A nanobody against ferrous iron transport protein A, mutation by mutation

The starting design is a 123-residue nanobody modelled against the strands and adjoining loops of ferrous iron transport protein A from Clostridia.

Target: MVTNTVFSKYNDTVYIRAKERTALEHKKSLAFLPVGEKARVLSVENEGNMKRRLQDLGVIRDTEIGCVLDSISGDIKVYMIRGAYIAIRKSDAEQILLK

Starting nanobody: QVQLVETGGGLVQAGGSLRLSCVASGGTFIIFVMGWFRQAPGKERDFVAGIAWSNGKTYYQDSVKGRFTISRDNAKNTVYLQMNSLKPEDTAVYYCKAMKVDPDDHLRVDIVWGRGTLVTVSS

Here is the predicted structure of the unmutated complex.
Amino acid sequence: MVTNTVFSKYNDTVYIRAKERTALEHKKSLAFLPVGEKARVLSVENEGNMKRRLQDLGVIRDTEIGCVLDSISGDIKVYMIRGAYIAIRKSDAEQILLK
Amino acid sequence: QVQLVETGGGLVQAGGSLRLSCVASGGTFIIFVMGWFRQAPGKERDFVAGIAWSNGKTYYQDSVKGRFTISRDNAKNTVYLQMNSLKPEDTAVYYCKAMKVDPDDHLRVDIVWGRGTLVTVSS
Repeated sequence: MVTNTVFSKYNDTVYIRAKERTALEHKKSLAFLPVGEKARVLSVENEGNMKRRLQDLGVIRDTEIGCVLDSISGDIKVYMIRGAYIAIRKSDAEQILLK
Repeated sequence: QVQLVETGGGLVQAGGSLRLSCVASGGTFIIFVMGWFRQAPGKERDFVAGIAWSNGKTYYQDSVKGRFTISRDNAKNTVYLQMNSLKPEDTAVYYCKAMKVDPDDHLRVDIVWGRGTLVTVSS
């Protein structure tokens, strides 16, 4: 049994797909939604307290989110979510995937 | 806690000019937009001019375009309103407004208003 060969092919395939998914997630995350544009949430990958707080604010699958304002540093953006302005740091917004 | 302090209001004759200033101070904050609103007697508070903090893009009410100029000084957290060719219809209390975030309390966006400064334009 060539365990190393089988796991290497599987691991390489999974690694390549995860790397491609990461590039797509970077491109299709809330963090990179341009000011003035809108999108719908695909999933919220944040964990723990942050996920709970985002969900309480209505950040869930199919919610429409508009990007409204940027900060000078680009570290925080303001979004329009269900009629409210919500500020989300880039690191947190990167884990909110868009359709 | 953030406070907005306006200065520069006063009495001026029609055709004259005034320059308003609004300084944001107090605590730690990130500004996203600042602007000016005004409230004439018996009327609702109306938008006058605004400026986006990150890129300096400006917005004006149609009735003040060409006469009023909004500008900012990022280092001083200050917004200015240069008001030229003033008309009696510009008489109002002018309020500074800011949208800001405390970087230590993410998700919460705060809207802050100044106390206002009176501008009276006599004929």

Numbering is sequential along each chain, with no antibody scheme. The binder's CDR1 puts Phe32 against target Leu69, Asp70, Ser71, Ile76, Lys77 and Val78, and Val33 against Leu69. From CDR2, Trp53 meets target Ile72, and Ser54 meets Asp70 and Ser71. CDR3 lays Met99 over target Leu69, Val78 and Tyr85, and Val109 over Val78, Tyr85, Ile86 and Ala87. Binder Leu107 leans on target Arg53 and makes a backbone-to-backbone hydrogen bond with Ala87, while the backbone of binder Pro103 bonds to target Arg89.

All structures and outcomes here are computed predictions, not lab measurements. Each step mutates the best design so far, called the parent.

With L107W and V109A in place in step 1, the target is predicted to be engaged worse than by the parent. The variant cannot be placed reliably, so its contacts are unknown. Tryptophan may crowd target Arg53, or alanine may cover too little of Val78 and Tyr85. Neither mutation is kept.

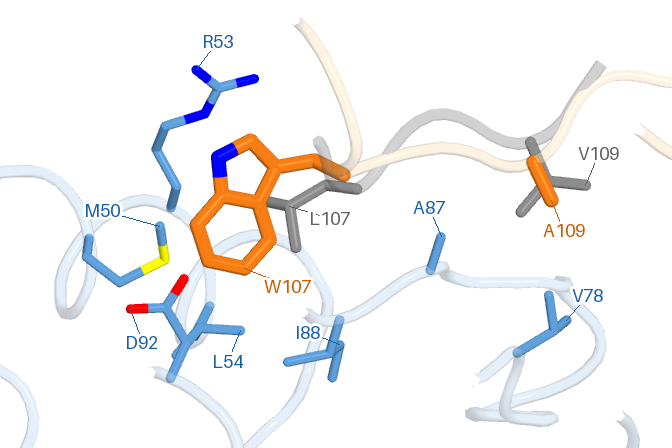
L107W and V109A on the parent's pose near target Arg53, Val78 and Ala87, with old side chains gray, new ones orange and target residues blue. These views use one predicted model apiece and draw its polar contacts as dashes; only those that persist from model to model count as bonds in the text.

Step 2 modifies the binder through V33A and P103L, and its predicted affinity holds about steady. Binder Ala33 still reaches target Leu69 and also meets Phe7. Binder Leu103 keeps the hydrogen bond to target Arg89, plausibly because a backbone bond can survive a side-chain swap. The parent stays.

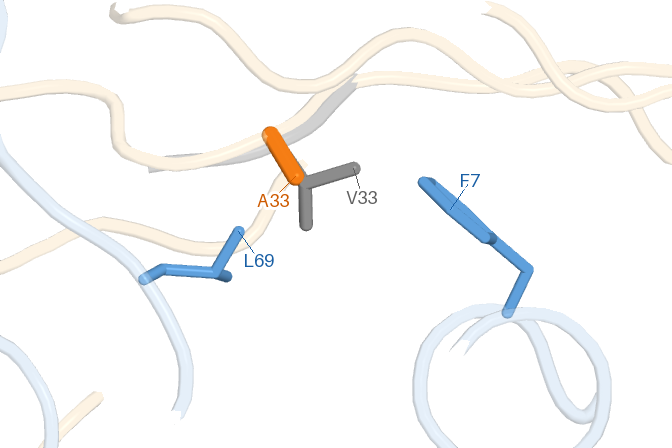
V33A beside target Phe7 and Leu69.

In step 3, the F32I and S54Y variant's computed affinity drops sharply, and no dependable binding mode emerges. Isoleucine lacks the flat ring that lay between target Leu69 and Ile76, and tyrosine adds bulk beside Asp70 and Ser71. Either could be responsible, and both are dropped.

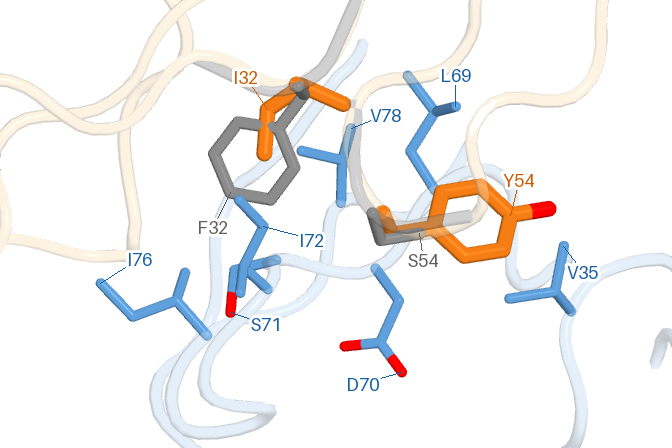
F32I and S54Y on the parent's pose, with target Leu69, Asp70, Ser71 and Ile76.

The complex with step 4's F32S and L107I variant is modelled as far weaker than the parent's, with no trustworthy placement. Serine removes most of the nonpolar surface at binder position 32. Isoleucine moves a branch next to the backbone that pairs with target Ala87, which might also hurt.

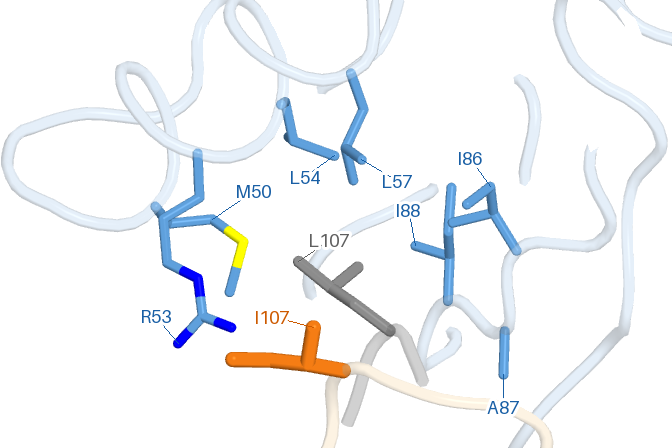
L107I on the parent's pose, near target Arg53, Leu57 and Ala87.

F32S and S54R, in step 5, are expected to leave the binder holding the target far less tightly. Again the new contacts cannot be read. Losing the ring is the suspect shared with step 4, though a long arginine may fit poorly even beside the target's acidic Asp70.

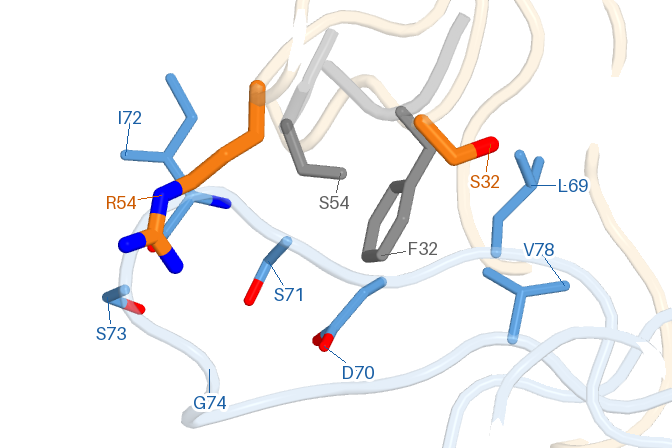
F32S and S54R on the parent's pose, along target Leu69, Asp70, Ser71 and Ile72.

With S54N alone in step 6, the target is predicted to be engaged about as well as by the parent. Asparagine keeps serine's contacts with target Asp70 and Ser71 and extends to Ile72. A slightly larger polar residue appears to fit, but the added contact brings no clear gain, so serine stays.

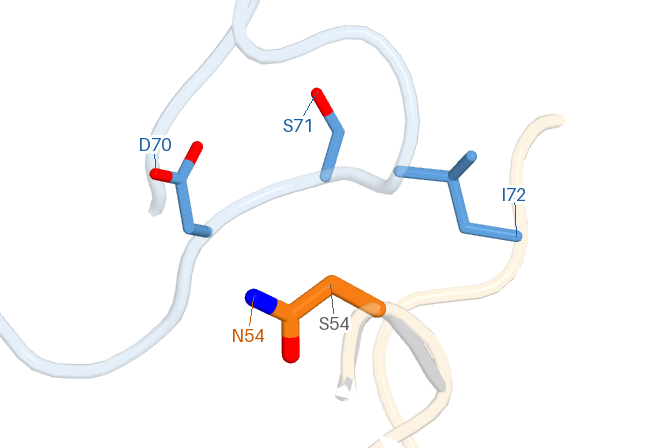
S54N beside target Asp70, Ser71 and Ile72.

Step 7 changes the binder through F32L and P103G, and its predicted affinity falls steeply. No credible pose is found. Glycine could loosen CDR3, while leucine, although hydrophobic, may not reproduce the ring's broad contact with target Leu69, Ile76 and Val78. The starting design remains the parent.

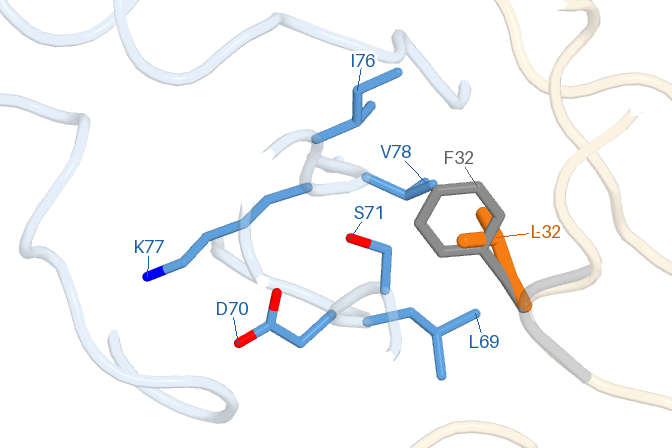
F32L on the parent's pose, among target Leu69, Ile76 and Val78.

In step 8, the A52R and V101T variant's computed affinity increases, and it becomes the parent. Binder Ala52 had no stable contact, whereas Arg52 forms a salt bridge with target Asp70. Binder Val101 only grazed target Ile76 and Ala87, and Thr101 settles against Ala87. Elsewhere, binder Ser54 gains a hydrogen bond to target Asp70, binder Ile30 meets target Ile76, and binder Phe32 loses target Lys77. Pairing the acid is an appealing explanation, but the mutations arrive together.

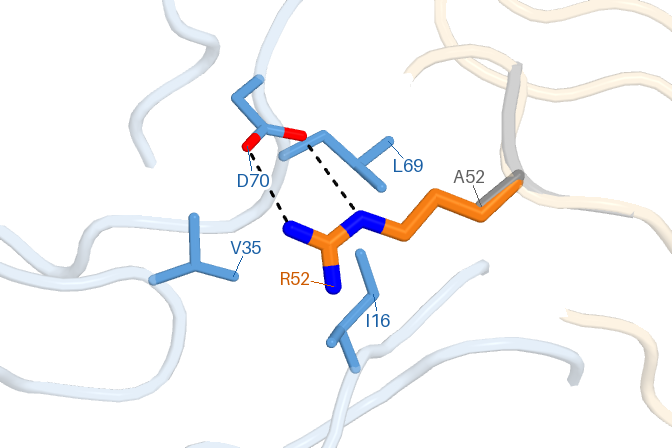
A52R with target Val35, Leu69 and Asp70.

The complex with step 9's F32L and G50S variant is predicted to be much looser than the parent's, and its geometry is uncertain. Binder Gly50 only brushed target Phe7, though adding a side chain could disturb the nanobody itself. Leucine at 32 has now fared badly with different partners, which points toward the missing ring.

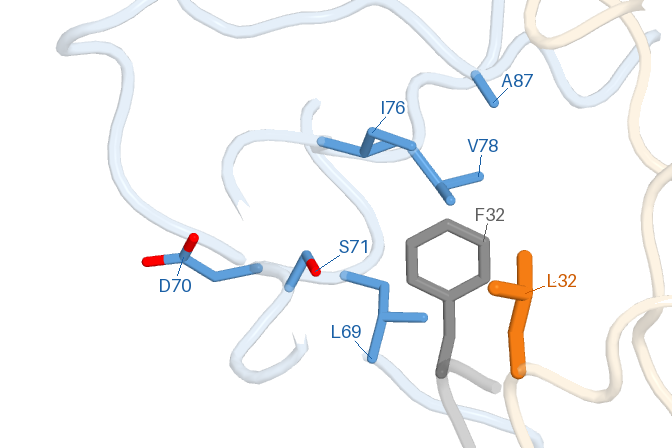
F32L with target Leu69, Ser71, Ile76 and Val78.

H106Y and I111Q, in step 10, are expected to leave the binder gripping more tightly, and both carry forward. Binder His106 only skimmed target Arg53. In a shifted pose, Tyr106 lies against target Ile76, Ala87, Ile88 and Arg89 and hydrogen-bonds to Asp92, a sensible setting for a ring with a polar tip. Binder Gln111 just reaches target Tyr85, where isoleucine had no lasting contact. Binder Asp105 gains a salt bridge to target Arg53, and binder Ser54 leaves target Ser71. The contacts suggest tyrosine matters more, without isolating it.

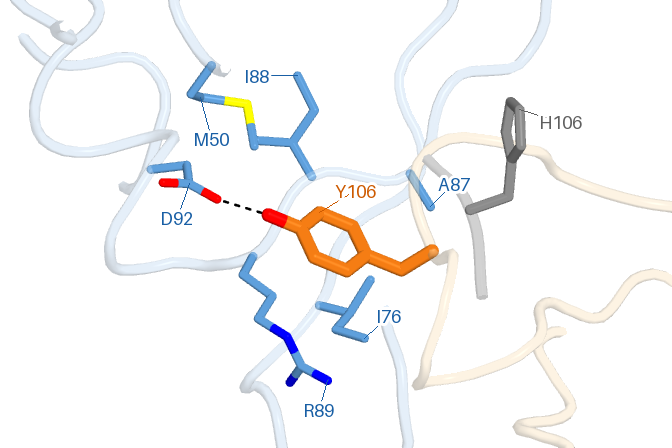
H106Y among target Ile76, Ala87, Ile88, Arg89 and Asp92.

With the reversions R52A and Y106H in step 11, modelled engagement is worse than the parent's. Binder Ala52 gives up target Val35, Leu69 and the Asp70 salt bridge, and binder Ser54 loses its hydrogen bond to that acid. Histidine keeps most of tyrosine's contacts, including the bond to target Asp92, losing Ala87 but bonding to the Arg89 backbone. Binder Asn74 and Leu107 pick up target Ile72 and Ile88, respectively. Losing arginine looks like the larger cost.

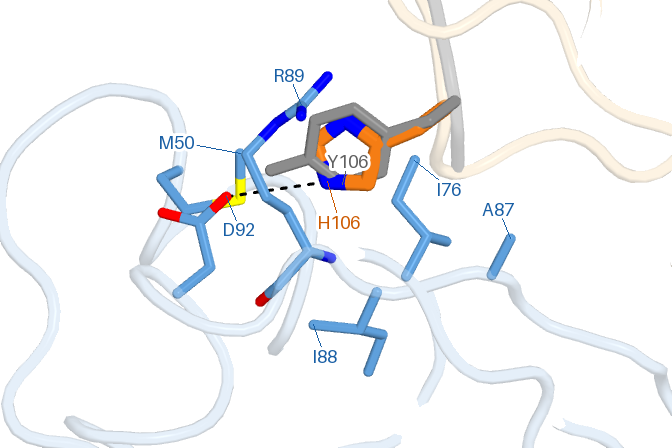
Y106H with target Ile76, Ile88, Arg89 and Asp92.

Step 12 alters the binder through K57R, and predicted affinity is essentially level. Neither lysine nor arginine makes lasting contact with the target from this CDR2 position, and the charge is conserved. Binder Leu107 loses touch with target Ile86 at no evident cost. Lysine stays.

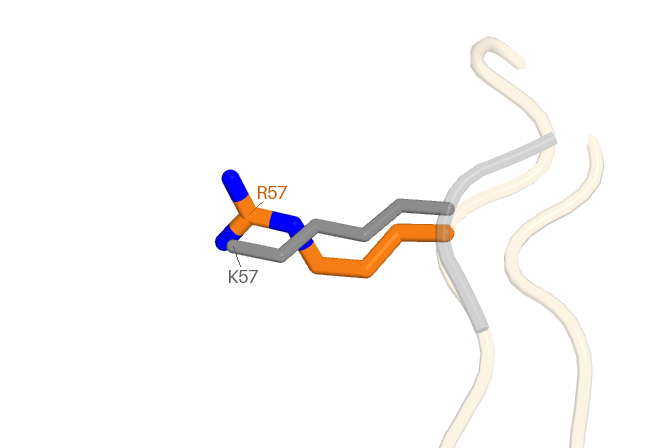
K57R, with no target residue close enough to draw.

In step 13, the F32Y and I51P variant's computed affinity decreases greatly, and no reliable complex is obtained. Tyrosine keeps the ring but brings a hydroxyl into a largely nonpolar site. Binder Ile51 had no regular target contact, yet proline there could distort the strand leading to Arg52, so the hydroxyl cannot be singled out.

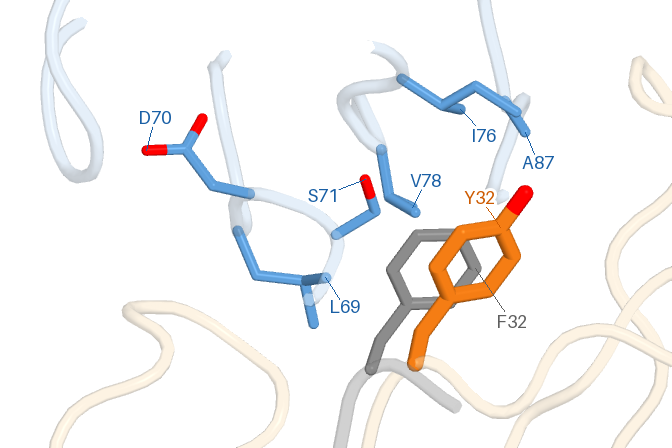
F32Y among target Leu69, Asp70, Ile76 and Val78.

The complex with step 14's G35M and V109Y variant is modelled as far weaker than the parent's, with no settled pose. Tyrosine may be too large for valine's place over target Val78 and Tyr85. Binder Gly35 had no consistent target contact, but methionine could disrupt the nanobody's own packing.

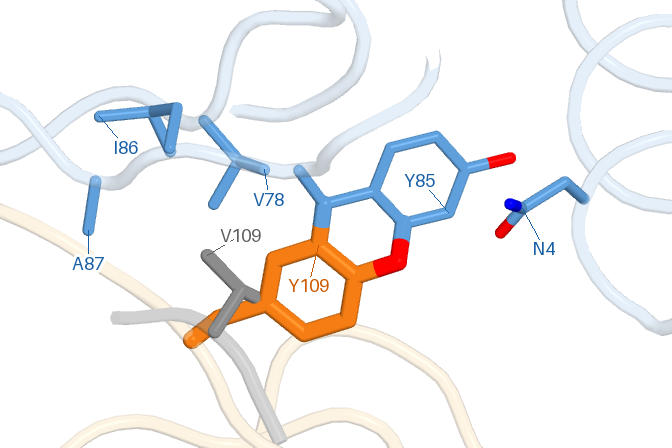
V109Y near target Val78, Tyr85, Ile86 and Ala87.

Y106W, alone in step 15, is expected to leave the binder holding less tightly. Tryptophan touches target Met50, Arg89 and Asp92, but loses Ile76, Ala87, Ile88 and the hydrogen bond to Asp92. The larger ring apparently cannot sit where tyrosine does, so binder Tyr106 stays.

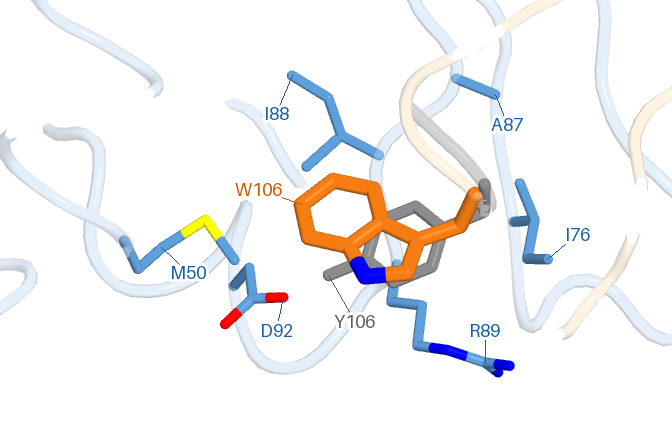
Y106W with target Met50, Ile76, Arg89 and Asp92.

With I30Y and R52F in step 16, predicted engagement is far worse than the parent's. Binder Ile30 only grazed target Ser71 and Ile76, while Tyr30 rests on Asp75 and Ile76 and hydrogen-bonds to Asp75. Binder Phe52 meets target Val14 and Leu69, and binder Asn74 reaches target Ile72. However, target Asp70 loses both its salt bridge and its hydrogen bond from binder Ser54. As in step 11, new contacts seem not to make up for abandoning that acid.

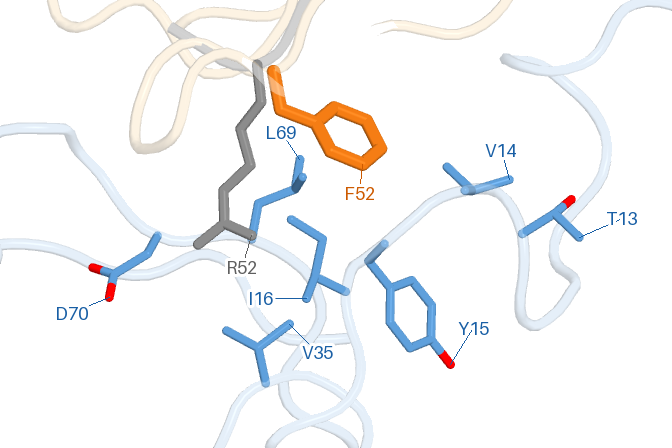
R52F near target Val14, Val35, Leu69 and Asp70.

Step 17 modifies the binder through K100V, and its predicted affinity rises, making this the parent. Neither side chain makes stable contact with the target, so the contacts do not explain the gain. An effect on CDR3 shape or overall charge is possible.

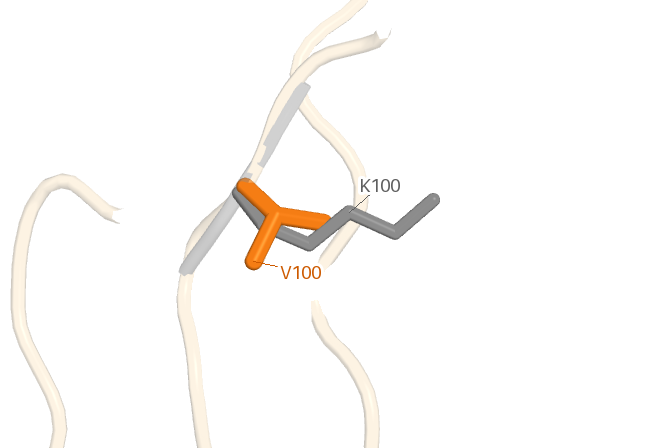
K100V, with no target residue within drawing range.

In step 18, the L107M and V109P variant's computed affinity increases, and both mutations are kept. At binder position 107, methionine trades target Leu57 and Ile86 for Met50, retaining Arg53 and the backbone bond to Ala87. Binder Pro109 covers target Val78, Tyr85, Ile86 and Ala87, as valine did. The pose shifts: binder Met99 gains target Val78, binder Phe37 and Phe47 leave target Phe7, and binder Thr101 leaves target Ala87. Proline may stiffen the loop while flexible methionine adapts to the target helix, but their effects are not separated.

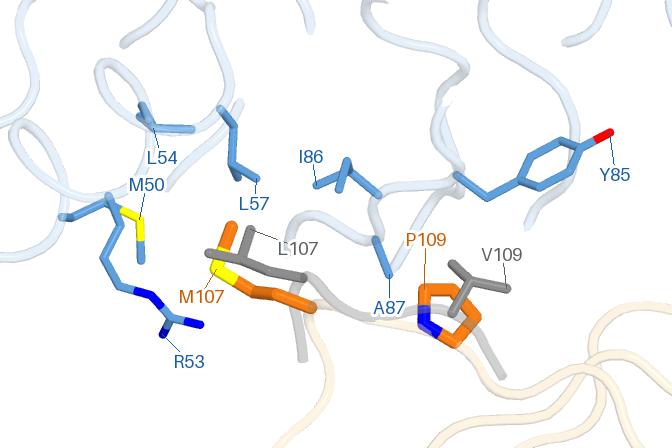
L107M and V109P with target Met50, Arg53, Tyr85 and Ala87.

That variant is the best overall, predicted to bind far better than the start and with a confidently modelled interface. It carries A52R, K100V, V101T, H106Y, L107M, V109P and I111Q.

Final nanobody: QVQLVETGGGLVQAGGSLRLSCVASGGTFIIFVMGWFRQAPGKERDFVAGIRWSNGKTYYQDSVKGRFTISRDNAKNTVYLQMNSLKPEDTAVYYCKAMVTDPDDYMRPDQVWGRGTLVTVSS

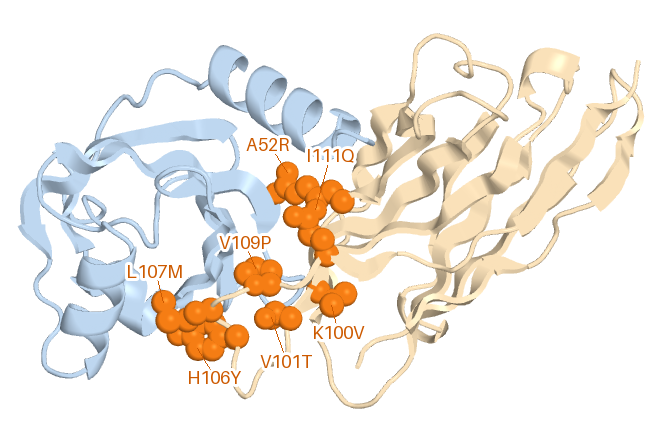
The final complex, with the target pale blue, the binder pale orange and side chains that differ from the start as orange spheres.

For this target, the predictions favor a hydrophobic center with polar partners around it. Binder Phe32, helped by Val33 and Met99, covers the target patch of Leu69, Ile76 and Val78. Target Asp70 is best served by arginine at binder position 52 and a small polar residue at 54. Binder position 106 favors tyrosine, which spans target Ile76 and Ile88 and bonds to Asp92. Along the target strand from Tyr85 to Arg89, the binder does best with a compact nonpolar residue at 109, a flexible nonpolar one at 107, and backbone hydrogen bonds from 103 and 107. Valine is preferred to lysine at binder position 100, even without direct contact.

The predictions argue against tryptophan at binder position 106 and, on the evidence of paired mutations only, against replacing Phe32, removing Arg52 or putting large aromatics at 107 or 109.